The target was the bacterial septum site-determining protein MinD.

Target sequence: MSTVISITSGKGGTGKTSITGGVACSLALMGKTVLCVDMDVGLRNLDISLGLNDRALMDFTDVALGRCPLARAAVEHPEISGLSLLTAPMTLPASLTAEKVRALLSTARTMYDYVLVDSPAGLGTGFRLAVCGADRVLVVSTNDASSLRDAQRTVAELEHIRQVHLIMNRIQSKLLRKLRATIDDAMDTAGLPLIGVVPEDPHVILCANLGRPLTSRGQRGAALACQNIARRLEGQHIPIMRIR

Starting minibinder sequence: DDDDDDDDEKFTKLMRKFSKKFFKLAKKMIKRFLENDDDEDEDEAYEKILKELLKKFDDEASGDISPEQYEELKENLRTDFWLLYQYIIDQRD

All structures and binding outcomes described here were computed, and none was measured in an assay.

## Trial 1: positions 80 and 84

Helix 3 received D to Q at position 80 and L to Q at position 84, and the predicted outcome for binding was a decline. Q80 stayed against target P193 but lacked the aspartate's hydrogen bond to target H165. Polar Q84 lost the leucine's hydrophobic contact with target M187. The starting design remained the current lead.

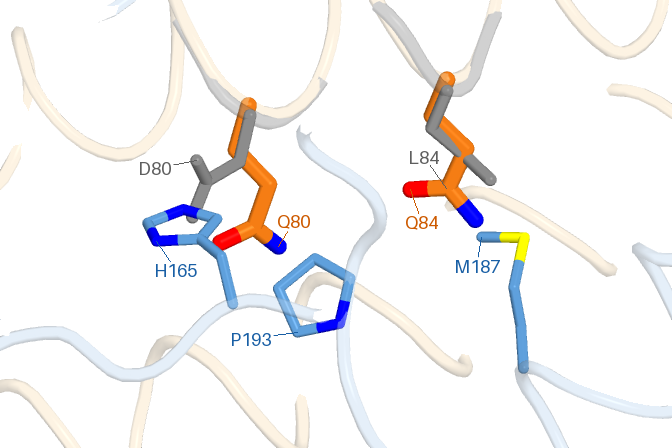
D to Q at position 80 and L to Q at position 84, with old side chains gray, new ones orange, and target H165, M187 and P193 blue. Each close-up shows one of several predicted models, with close polar atoms joined by dashes; the text follows the consensus of the predictions, so the two can differ.

## Trial 2: positions 16, 82 and 87

Under R to I at position 16, W to L at position 82 and Y to K at position 87, the modelled interface became far weaker. The binder could not be placed reliably, so its new contacts were unknown. On helix 3, W82 had covered target H237, I238 and P239, and Y87 target I183, M187 and I240. Stripping both rings from this largely hydrophobic surface was plausibly costly.

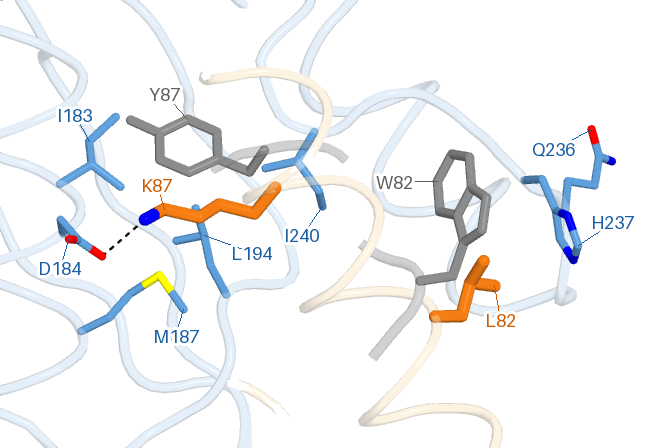
Y to K at position 87 and W to L at position 82, with target I183, M187, H237 and I240.

## Trial 3: positions 11, 16 and 87

The variant with F to V at position 11, R to K at position 16 and Y to N at position 87 sharply reduced predicted affinity. On helix 1, the smaller V11 only grazed target R162, although K16 hydrogen-bonded to the target backbone at L158 and I161. N87 retained target I183 but lost M187 and I240, probably being too polar for that patch.

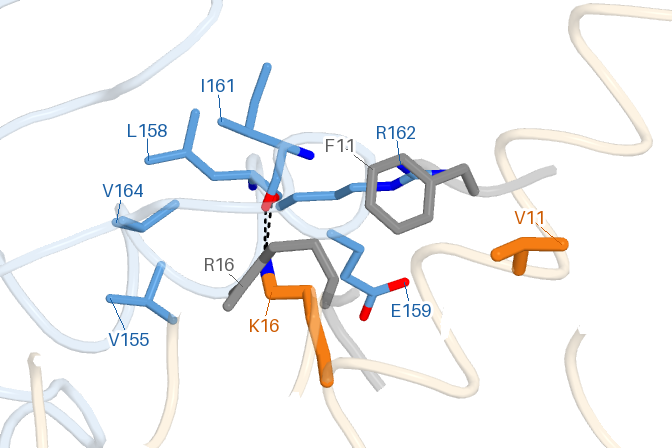
R to K at position 16 and F to V at position 11, with target L158, I161 and R162.

## Trial 4: positions 15 and 86

In a word, the prediction for M to A at position 15 with Q to S at position 86 was better. A15 gave up most of the methionine's contact with target R162, and S86 merely brushed target P239. Elsewhere, binder K20 and D90 gained salt bridges to target E159 and R242, respectively. Smaller side chains may have let helices 1 and 3 settle more favorably. This design became the current lead.

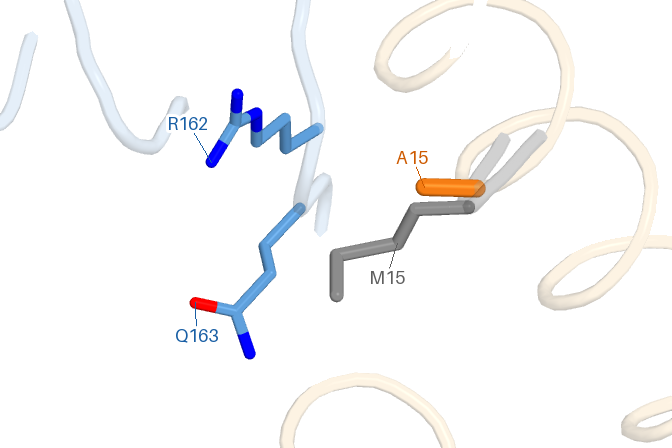
M to A at position 15, with target R162 and Q163.

## Trial 5: positions 23 and 83

Applied to the current lead, F to Y at position 23 and L to Y at position 83 were predicted to be highly detrimental to binding. Y23, on helix 1, lost target M187 and G191. Y83, on helix 3, hydrogen-bonded to the backbone of target Q236 but left I195 and I240. Added bulk and hydroxyl groups apparently suited these nonpolar sites poorly.

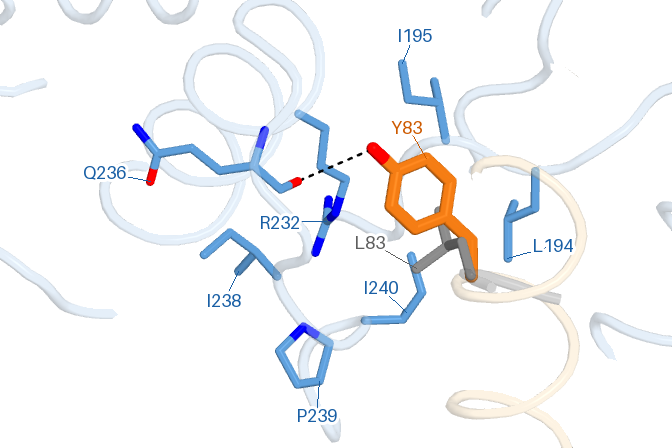
L to Y at position 83, with target I195, R232, Q236 and I240.

## Trial 6: positions 23 and 27

With F to Q at position 23 and K to R at position 27, binding was expected to be comparable. Q23 replaced aromatic contact with hydrogen bonds to the target backbone at M187 and L192. R27 extended the lysine's salt bridges with target D184 and D188 to D185. Lost bridges to target E159 and R162 may have offset these gains, and neither swap was kept.

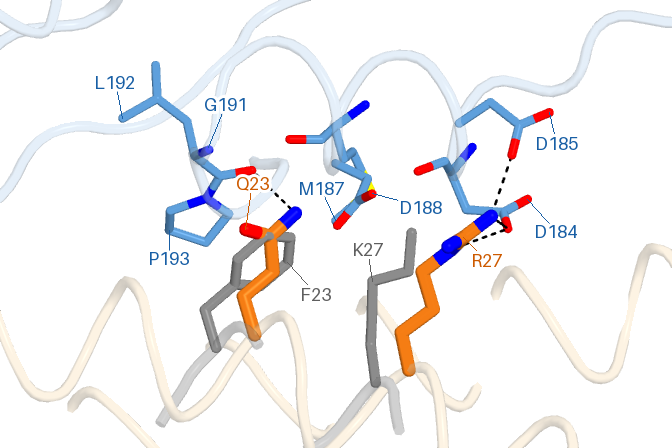
K to R at position 27 and F to Q at position 23, with target D184, D185, M187, D188 and L192.

## Trial 7: positions 12 and 16

Helix 1 received T to W at position 12 and R to W at position 16, and predicted binding declined. W12 rested against target R162, and W16 against target V155 and E159, but the former hydrogen bonds to R162 and the L158 backbone vanished. This target loop seemed to favor polar partners over bulky rings.

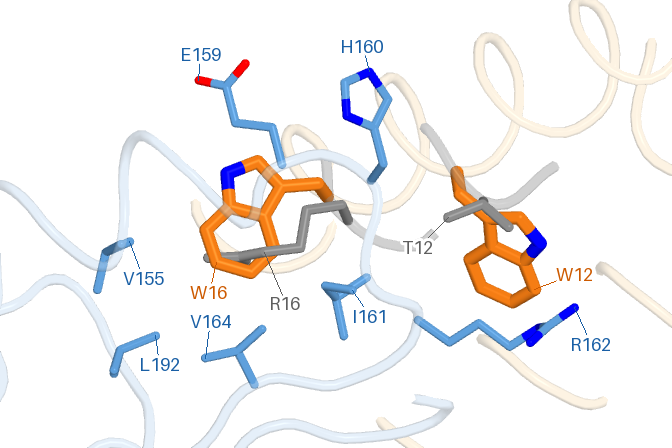
R to W at position 16 and T to W at position 12, with target V155, E159 and R162.

## Trial 8: positions 80 and 83

Under D to E at position 80 and L to K at position 83, the computed interface became much weaker. No dependable bound arrangement emerged to explain why. The longer glutamate may have disturbed the hydrogen bond to target H165, while lysine would have brought positive charge beside target R232 and the hydrophobic I195 and I240.

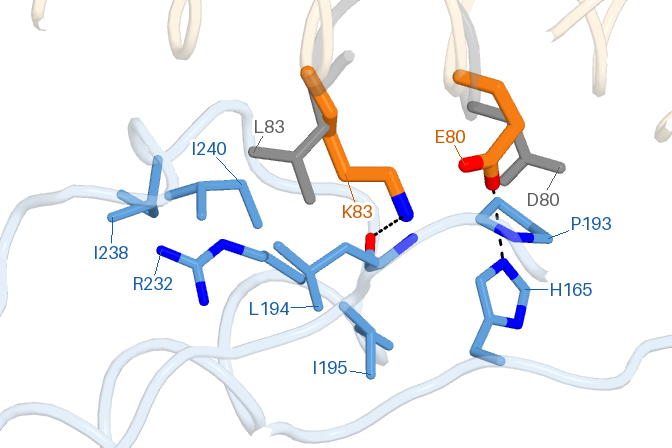
L to K at position 83 and D to E at position 80, with target H165, I195, R232 and I240.

## Trial 9: positions 11 and 93

The variant with F to Y at position 11 and D to N at position 93 was modelled as affinity-neutral. Either ring at position 11 lay against target R162, and the binder's last residue had no stable partner before or after. The current lead was unchanged.

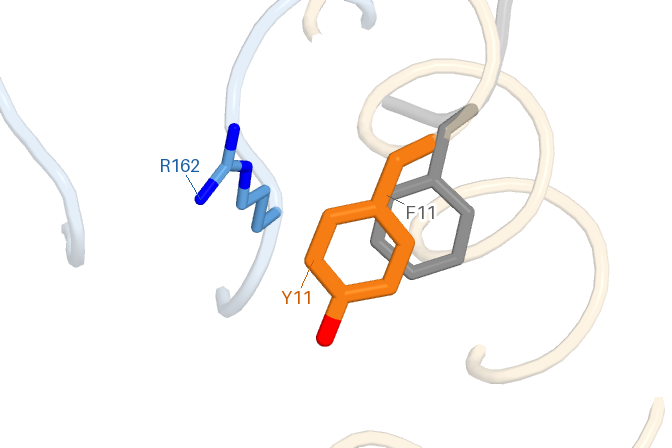
F to Y at position 11, with target R162.

## Trial 10: positions 8, 76 and 83

In short, the prediction for D to K at position 8, N to V at position 76 and L to F at position 83 was far worse. Charge reversal at position 8 removed a salt bridge to target R162, and V76 lost the asparagine's hydrogen bond to target Q163. Like tyrosine earlier, F83 lost target I195 and I240, suggesting that a ring fitted poorly there.

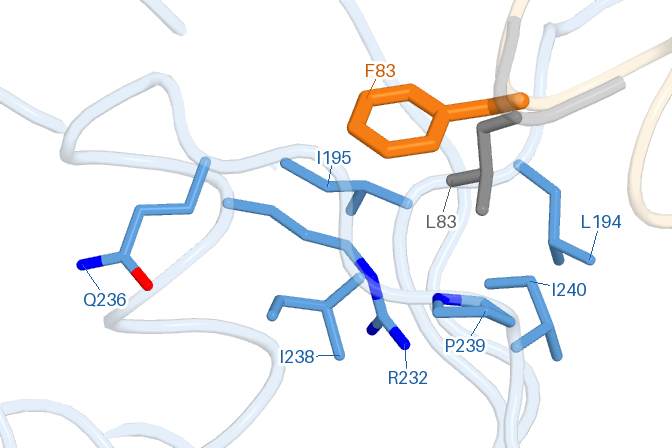
L to F at position 83, with target I195, R232 and I240.

## Trial 11: positions 27 and 87

With K to R at position 27 and Y to V at position 87, binding was expected to be similar. R27 again reached target D185. V87 held target I183 and I240 while losing M187 and L194, so a smaller hydrophobic residue appeared tolerable, though arginine may have compensated. Neither swap was carried forward.

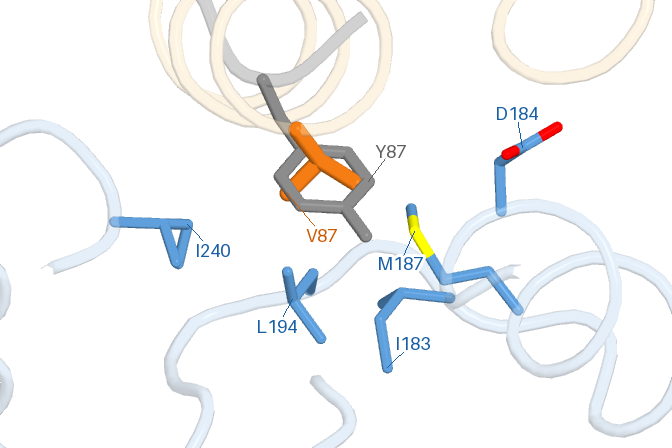
Y to V at position 87, with target I183, M187, L194 and I240.

## Trial 12: positions 12, 16 and 19

Helix 1 received T to N at position 12, R to N at position 16 and S to Q at position 19, and the predicted outcome was an improvement. N12 preserved the hydrogen bond to target R162. N16 kept the bond to the target backbone at L158 and added I161. Whereas serine had lacked a stable partner, Q19 bonded to the backbone of target V164 and met P193. Amides, which both donate and accept hydrogen bonds, plausibly suited this accessible backbone. This design became the current lead.

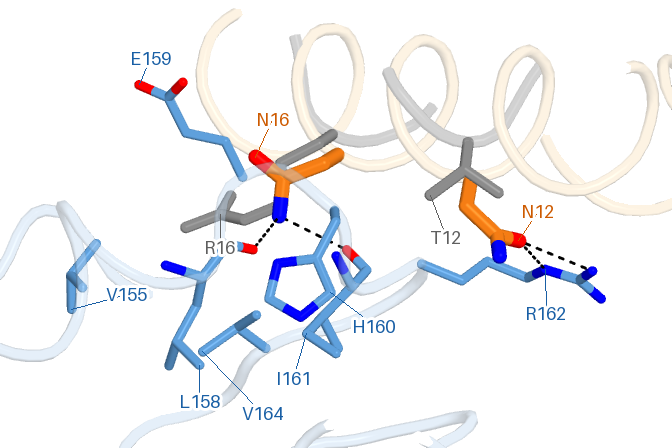
R to N at position 16 and T to N at position 12, with target L158, I161 and R162.

## Trial 13: positions 15, 19 and 90

Under A to E at position 15, Q to K at position 19 and D to P at position 90, the modelled interface became far weaker. E15 gained a salt bridge to target R162, but K19 traded target V164 and P193 for the R162 backbone. P90 lost the salt bridge to target R242 and may also have distorted the end of helix 3.

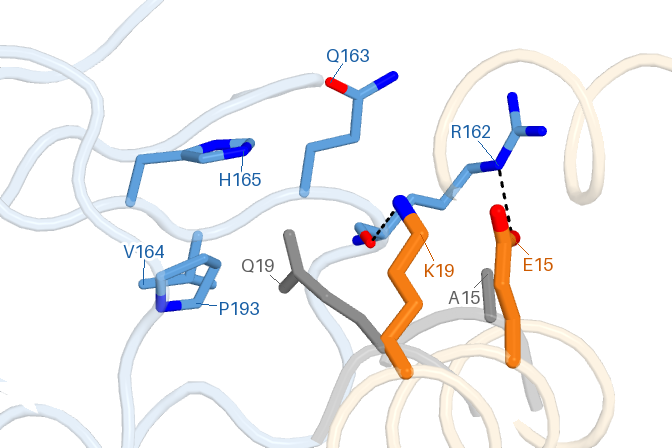
Q to K at position 19 and A to E at position 15, with target R162, V164 and P193.

## Trial 14: positions 12 and 27

The variant with N to Y at position 12 and K to R at position 27 reduced predicted affinity. Y12 spread over target H160, I161 and R162 without the asparagine's hydrogen bond, while R27 shifted a salt bridge from target D188 to D185. Since R27 had appeared in neutral variants, tyrosine was the likelier cause, although it was not tested alone.

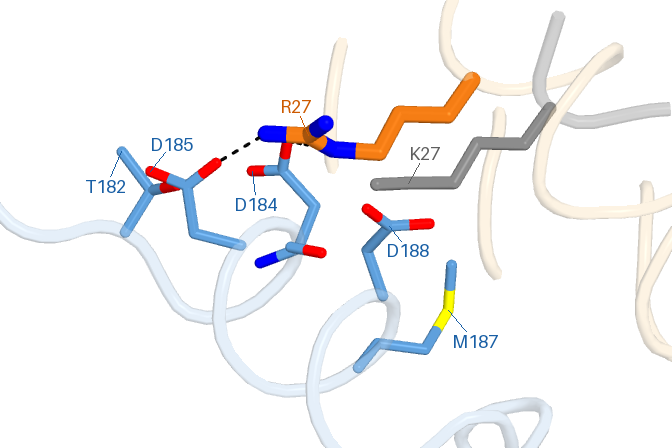
K to R at position 27, with target D184, D185 and D188.

## Trial 15: positions 7, 13 and 65

Applied together, D to E at position 7, K to F at position 13 and I to L at position 65 were predicted to be neutral for binding. F13 leaned on target E159 and H160, which lysine had only skimmed, but this polar surface probably offered a ring little. Position 7 on helix 1 and position 65 in a loop stayed unengaged. The swaps were dropped.

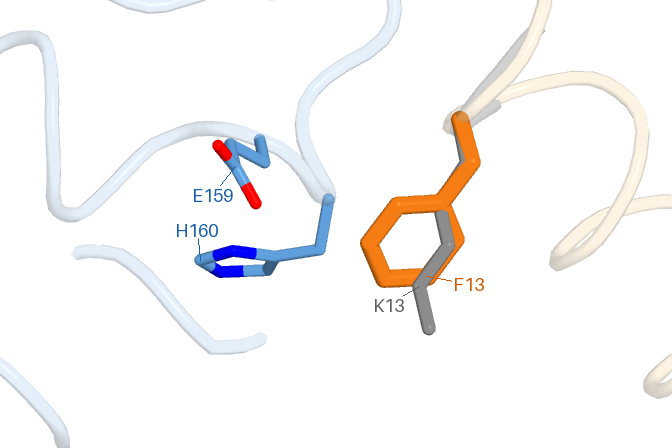
K to F at position 13, with target E159 and H160.

## Trial 16: positions 8 and 13

With D to E at position 8 and K to F at position 13, binding was expected to be comparable. The longer E8 restored a salt bridge to target R162 that the current lead had lost, and F13 again met target E159 and H160. Competition from water may have limited the bridge's value. Neither swap was retained.

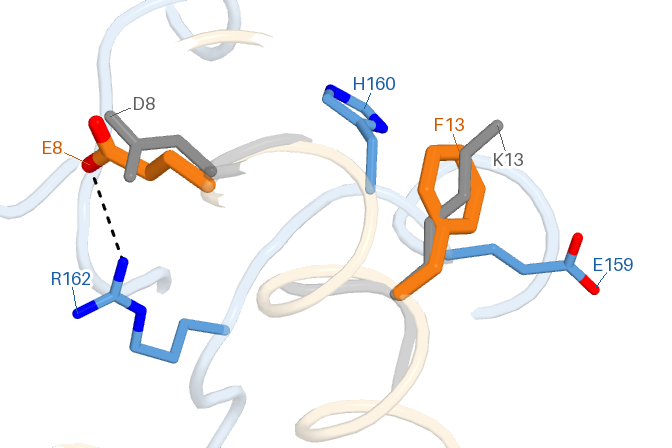
K to F at position 13 and D to E at position 8, with target E159, H160 and R162.

## Trial 17: positions 8, 13 and 93

The binder received D to E at position 8, K to F at position 13 and D to K at position 93, with essentially no change in predicted binding. Here E8 only grazed target R162, F13 contacted target E159, and position 93 remained at the fringe of target R242. The current lead stood.

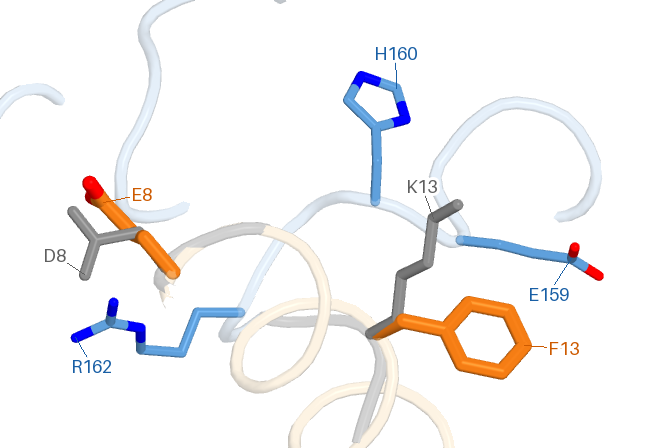
K to F at position 13 and D to E at position 8, beside target E159, H160 and R162.

## Final design

The best design came from trial 12 and also carried the swaps of trial 4. Its predicted binding was far better than that of the start.

Final sequence: DDDDDDDDEKFNKLANKFQKKFFKLAKKMIKRFLENDDDEDEDEAYEKILKELLKKFDDEASGDISPEQYEELKENLRTDFWLLYSYIIDQRD

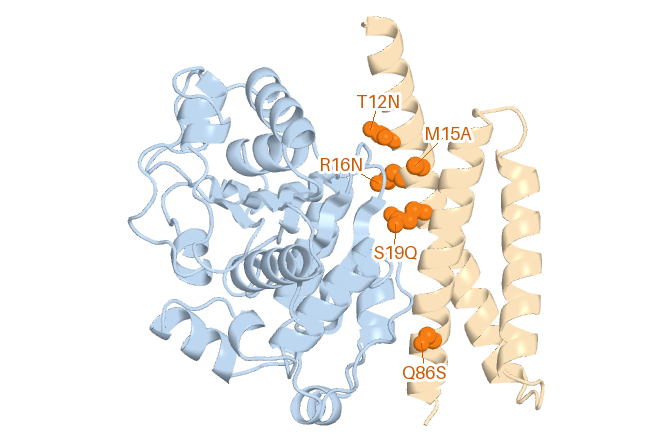
The final complex, with the target pale blue, the binder pale orange and side chains that differ from the start as orange spheres.

On helix 1, the predictions favored amides at positions 12, 16 and 19, hydrogen-bonding along target L158 to V164, beside a small residue at 15. F23 covered target M187 and P193, though glutamine was tolerated alongside R27, and a positive residue at 27 matched target D184 and D188.

On helix 3, they favored D80 against target H165, W82 over target H237 to P239, and D90 near target R242. Leucines at 83 and 84 and a hydrophobic side chain at 87 covered target I183, M187, I195 and I240.

Disfavored designs carried rings at 12, 16 or 83, lysine at 19, 83 or 87, amides at 84 or 87, longer side chains at 80, or proline at 90. Because swaps were always combined, these individual preferences remained inferences.